Biochemist: How does a nanobody grip a site where greasy side chains lie among arginines and polar loops? It has to cover the hydrocarbon without stranding a charge.

The target is a ricin-type beta-trefoil lectin protein from Actinoplanes, possibly a single domain: MIVQRHWWNGSSTARFRRDVYIRSDGFQWDVLVQIGGTAGRYRVQECPGRGSALIVADAWRGSNEDWQELEPQAAAG

The starting nanobody is: EVQLVESGGGVVQPGGSLRLSCAASGSTISRGAMAWYRQAPGKQRELVALIDRRGITDSADSVKGRFTISRVNAKDTVYLQMNSLRPEDTALYYCYMISNYNGELLDYWGQGTLVTVSS

Structural biologist: Every structure and effect here is computed, with no binding measurements behind it. Numbering runs sequentially along each chain, not by an antibody scheme.

Biochemist: What does the first step do, with D52W in CDR2 and N102S in CDR3?

Structural biologist: It is predicted to diminish binding sharply. Binder D52 rests on target I55, near the like charge of target D58, while N102 grazes target N64. Tryptophan removes that charge but may be too bulky; no reliable pose emerges to tell us.

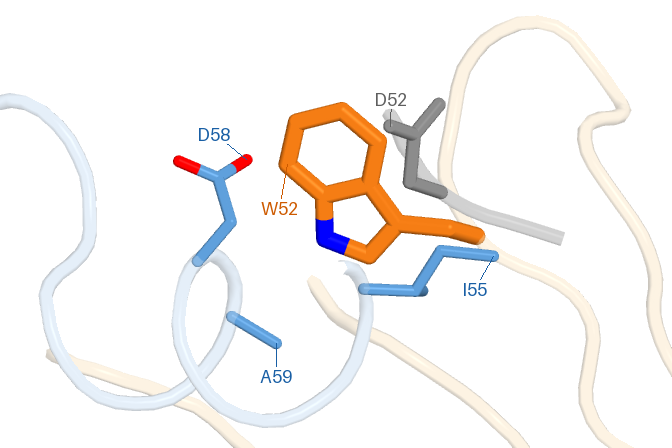
D52W beside target I55, D58 and A59, with the old side chain gray, the new orange and the target blue. Only one of the repeated predictions is pictured each time, with dashes for its possible hydrogen bonds; the description keeps to bonds found in a majority of the models.

Biochemist: And A33S in CDR1, I56V and D58L in CDR2, and L105H in CDR3?

Structural biologist: They are predicted to diminish binding greatly, leaving the pose uncertain. Leucine cannot reproduce binder D58's side-chain hydrogen bonding to target S52, and histidine brings polarity where L105 covers target V33, I35 and W60. Either could matter.

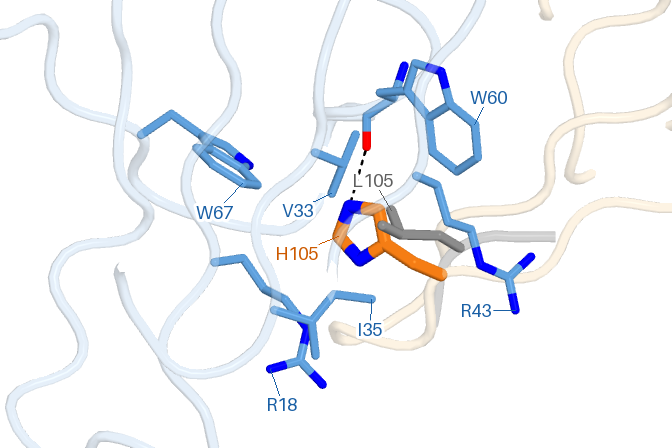
L105H near target V33, I35 and W60.

Biochemist: What about T57M, with I98V, G103Y and D107E in CDR3?

Structural biologist: This set too is predicted to diminish binding steeply. Valine offers less hydrocarbon to target V56, A59 and W60, and glutamate lengthens the salt-bridge partner of target R43. Without a dependable pose, the cause stays open.

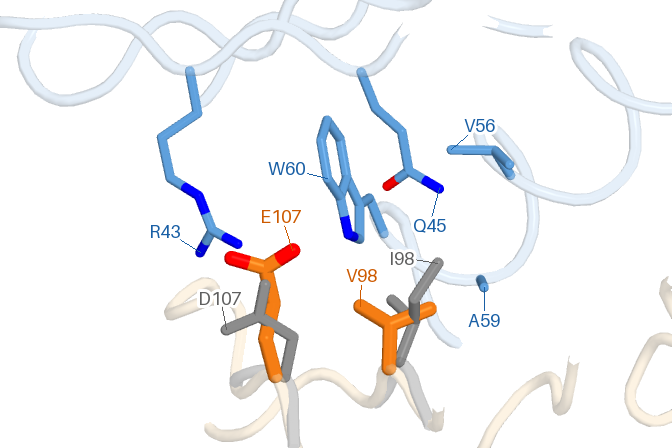
I98V and D107E, overlaid on the earlier pose, near target R43, V56 and W60.

Biochemist: Suppose we combine I29F in CDR1 with I98F, G103E and D107Q.

Structural biologist: That is predicted to boost binding, and becomes the parent sequence. F98 lays a larger surface against target V56, A59 and W60. Where glycine hardly made contact, E103 hydrogen-bonds to target N9 and N64, and through its backbone to R18. These gains plausibly outweigh losing the salt bridge to target R43, though no swap is isolated.

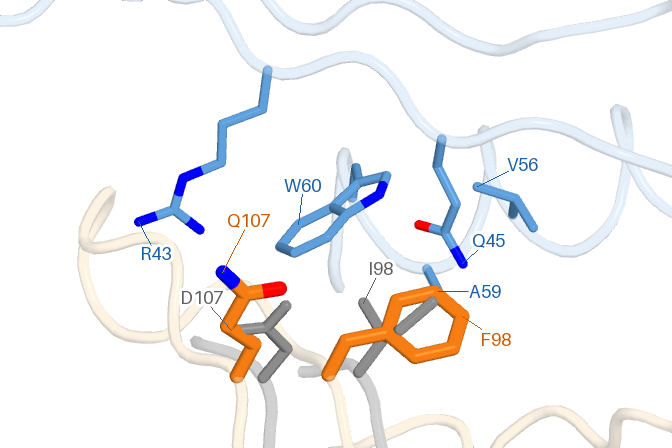
I98F and D107Q near target R43, V56, A59 and W60.

Biochemist: How do A33M, D52Y, N100W and E103W fare?

Structural biologist: They are predicted to diminish binding heavily. The bigger side chains find contacts, including W100 with target R18, V33 and I35. But the pose shifts, E103's hydrogen bonds vanish, and binder D58 stops resting on target G51 and S52. Added bulk seems to displace the existing fit.

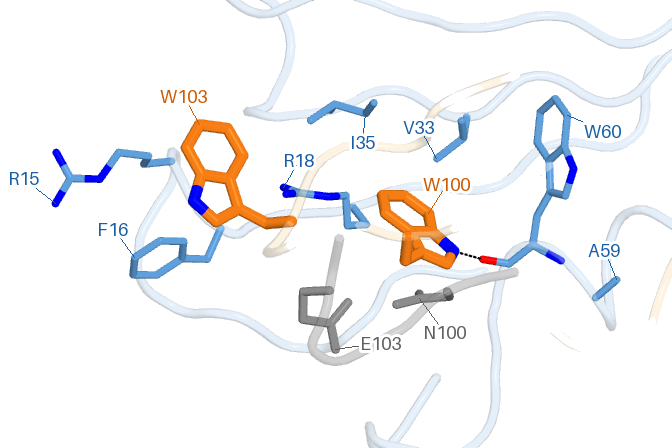
E103W and N100W near target F16, R18, V33 and W60.

Biochemist: And R31T in CDR1 with D58Q?

Structural biologist: The pair is predicted to diminish binding severely. Binder Q58 still lies against target G51 and S52 but loses the hydrogen bonds to S52. Since R31 only brushes target S63, I suspect the missing aspartate.

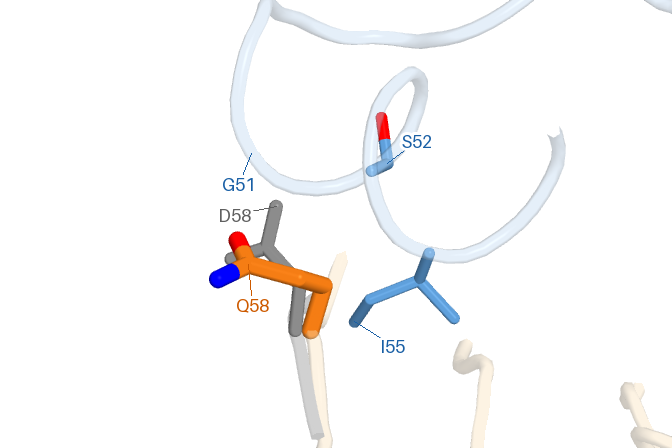
D58Q beside target G51, S52 and I55.

Biochemist: What happens with A33D and D58W?

Structural biologist: They are predicted to diminish binding drastically, and no credible pose forms. One puts a charge near target A59; the other replaces the hydrogen-bonding carboxylate at target S52 with a large ring.

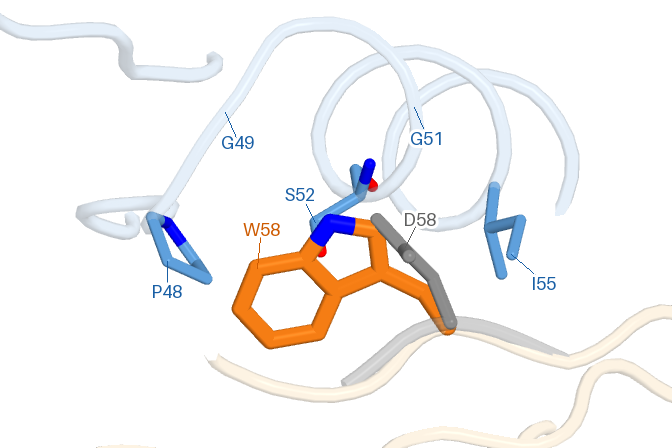
D58W, overlaid on the earlier pose, near target G51, S52 and I55.

Biochemist: Next, D52S with S99G in CDR3?

Structural biologist: This step is predicted to boost binding, and both swaps enter the parent sequence. Serine removes the like charge near target D58. G99 makes little contact, but neighboring N100 gains a backbone-to-backbone hydrogen bond with target A59. Less repulsion, a more pliable loop, or both could be responsible.

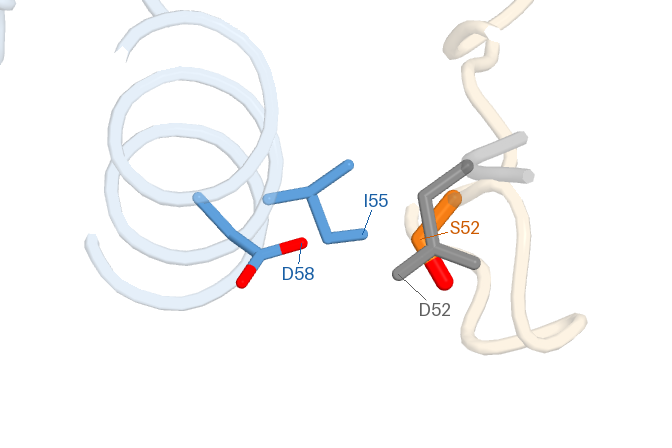
D52S near target I55 and D58.

Biochemist: What of R31L, G32A and M34L in CDR1, plus Y101I in CDR3?

Structural biologist: Together they are predicted to boost binding, so all are carried forward. None has a lasting target contact before or after, and E103 even loses its bond to target N9. The contacts don't explain the gain.

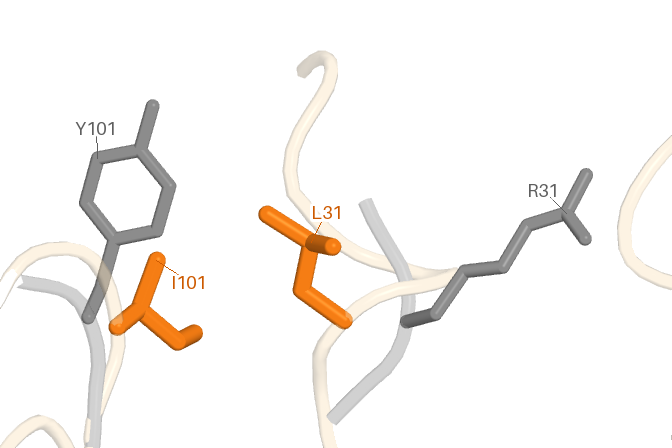
R31L and Y101I, with no target residue close enough to draw.

Biochemist: Then S52P, D58R, G99E and N100I?

Structural biologist: They are predicted to diminish binding profoundly, with no trustworthy pose. Arginine reverses the binder's charge facing target S52, and isoleucine lacks the amide of N100, a residue that hydrogen-bonds to the target backbone from A59 to R61.

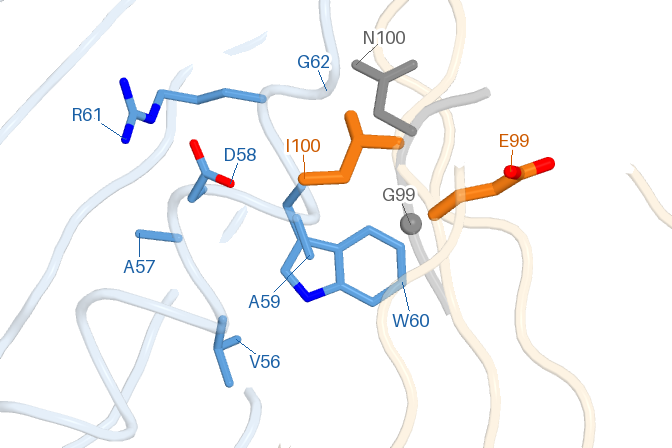
N100I and G99E, overlaid on the earlier pose, near target A59, W60 and R61.

Biochemist: How about S52N and I56L, with Y96G and F98Y in CDR3?

Structural biologist: That combination is predicted to diminish binding substantially. Y98 gains a hydrogen bond to target Q45 but leaves A59, and L56 loosens on target I55. N100 loses its bonds to target A59 and W60, which I101's new contacts apparently cannot offset.

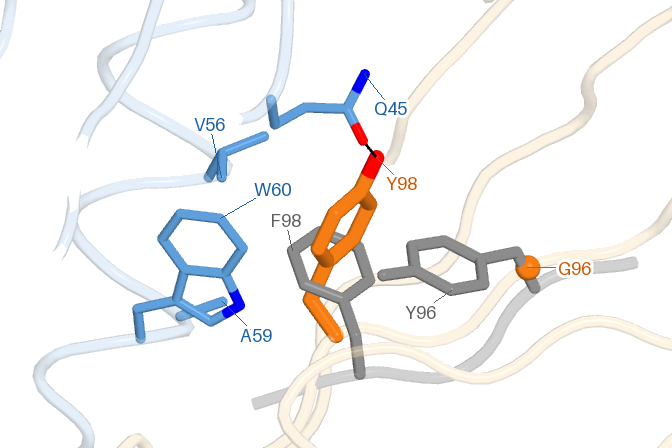
F98Y and Y96G near target Q45, V56 and W60.

Biochemist: And T28L in CDR1 with R53S in CDR2?

Structural biologist: Predicted binding is about the same, so the parent sequence stands. Position 28 stays clear of the target. Contacts with target S63 and N64 go, perhaps balanced by a new salt bridge from binder R54 to target D58.

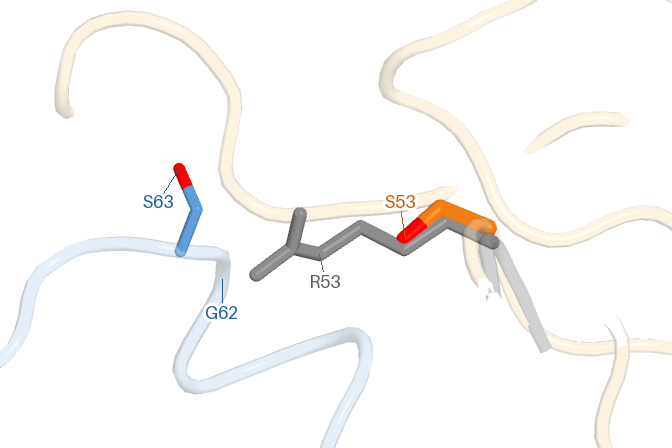
R53S near target G62 and S63.

Biochemist: What if T28L accompanies N102F?

Structural biologist: Binding is predicted to stay essentially level, and neither is kept. Neither position engages the target steadily, before or after.

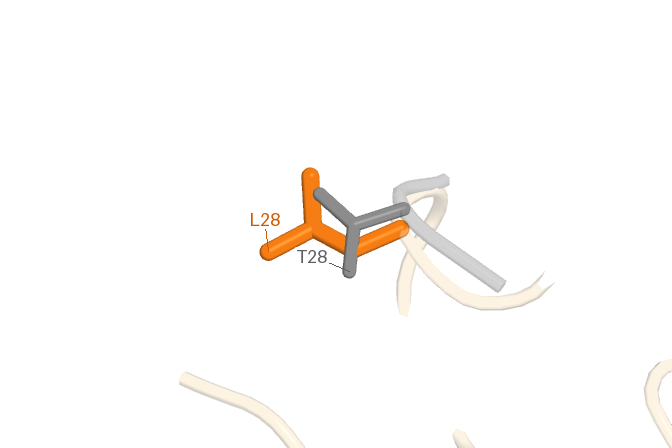
T28L, with no target residue near enough to show.

Biochemist: What about I51T in CDR2, with G99H, N100I and L106I in CDR3?

Structural biologist: They are predicted to diminish binding markedly. I100 touches target W60 but makes none of asparagine's hydrogen bonds. The pose moves and F98 leaves target W60. New salt bridges to target R18 and D58 seem poor compensation.

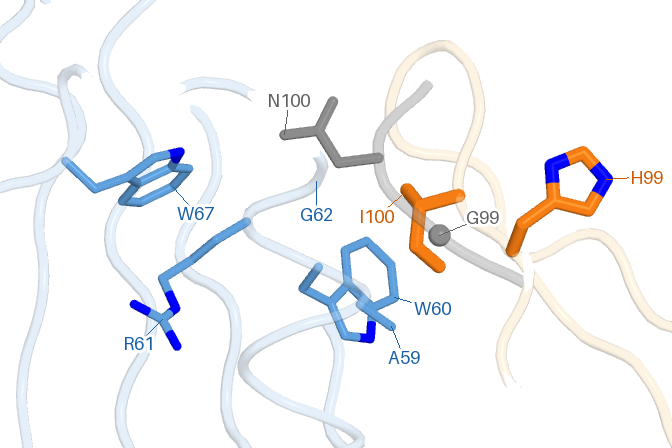
N100I and G99H near target A59, W60 and R61.

Biochemist: And S52G, T57R, G99Y and L106D?

Structural biologist: The predicted effect is roughly neutral, leaving the parent sequence in place. All four only skim the target. N100 loses its bonds to target A59 and R61, while binder L50 gains target V56 and R54 pairs with target D58, possibly an even trade.

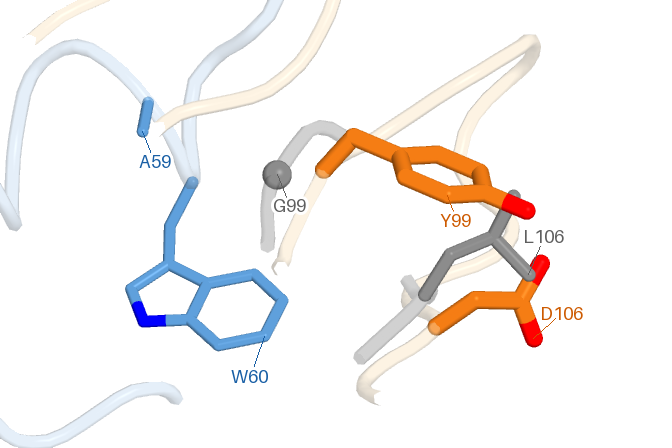
G99Y and L106D near target A59 and W60.

Biochemist: Where do I56L, D58S, F98L and G99S lead?

Structural biologist: This step is predicted to diminish binding considerably. Binder S58 keeps the bond to target S52's backbone but loses the other. L98 meets the same target residues as phenylalanine with less surface, and L56 eases off target I55. Small losses may add up.

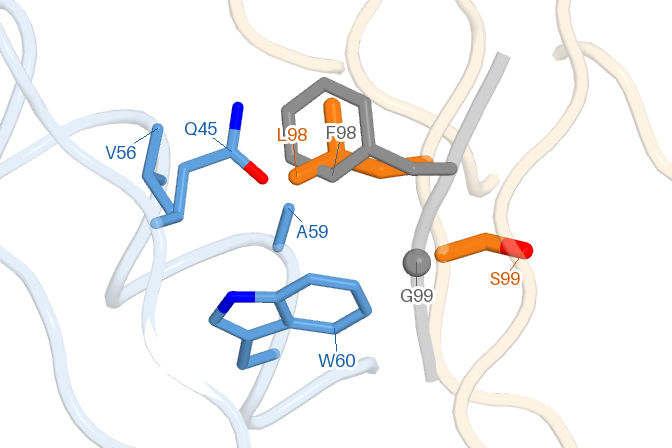
F98L and G99S near target V56, A59 and W60.

Biochemist: What about R53S and N102F together?

Structural biologist: They are predicted to diminish binding strongly, although each is tolerated alongside T28L. F102 now lies against target R18, E65 and W67, while contacts with target S63 and N64 disappear. Those also go with T28L and R53S, so they don't fully explain the drop.

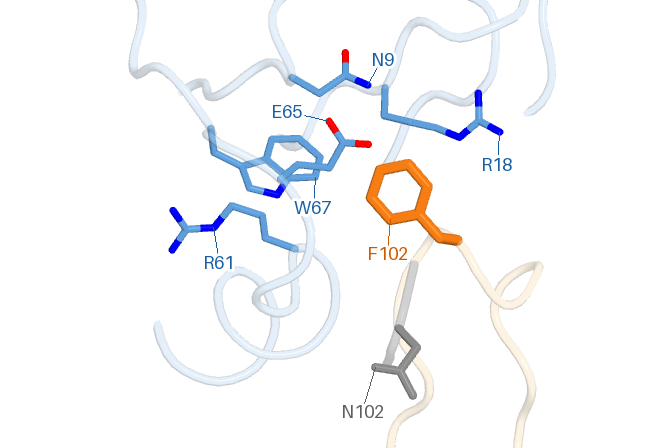
N102F near target R18, E65 and W67, with the old binder overlaid on the new pose.

Biochemist: And R53S, D58P, Y96D and L105I?

Structural biologist: These are predicted to diminish binding by a wide margin. I105 retains the contacts with target I35 and W60 and adds V33, but binder P58 cannot donate a backbone hydrogen bond or supply a carboxylate to target S52. E103 also lets go of target N64.

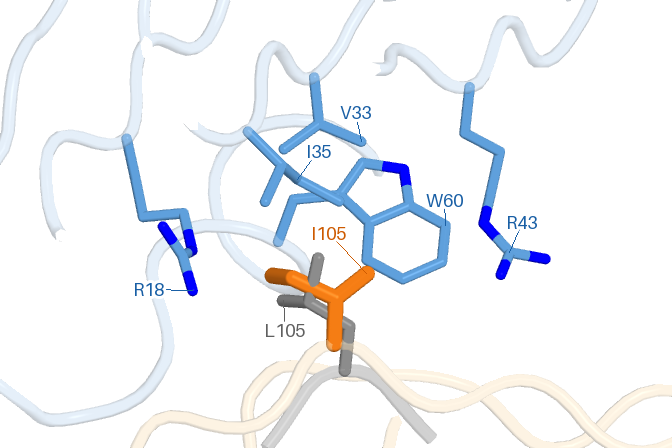
L105I near target V33, I35 and W60.

Biochemist: Which design comes out best overall?

Structural biologist: The parent sequence carrying I29F, R31L, G32A, M34L, D52S, I98F, S99G, Y101I, G103E and D107Q. It has a confidently modelled interface and is predicted to bind far better than the start.

Its sequence is: EVQLVESGGGVVQPGGSLRLSCAASGSTFSLAALAWYRQAPGKQRELVALISRRGITDSADSVKGRFTISRVNAKDTVYLQMNSLRPEDTALYYCYMFGNINEELLQYWGQGTLVTVSS

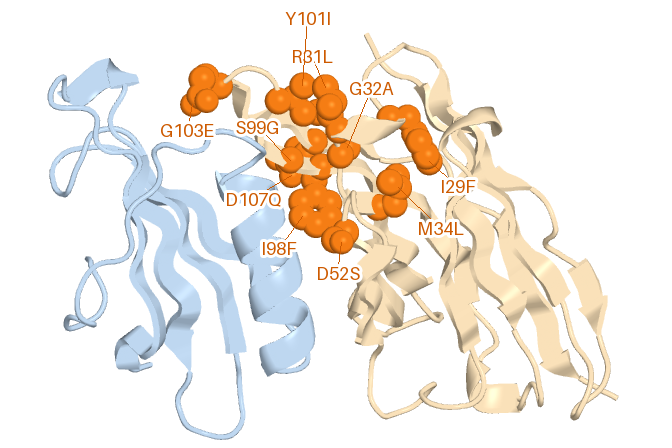
The final complex, with the target pale blue, the binder pale orange and changed side chains as orange spheres.

Biochemist: So what does this target want from a binder?

Structural biologist: The predictions favor a hydrophobic center with polar anchors around it. Binder F98 covers target V56, A59 and W60, L105 covers target I35 and W60, and L50 and I56 meet target I55. Binder D58 hydrogen-bonds to target S52, N100 to the backbone of target A59 through R61, and E103 to target N64. In the framework, Y37 bonds to target Q45 and L47 rests on target P48.

They favor a small, uncharged residue at binder position 52, and do not require a salt bridge to target R43. They disfavor replacing binder D58 or N100: every variant doing so fares much worse, though always with other swaps present. Nor do they reward extra bulk that wins contacts while disturbing those anchors.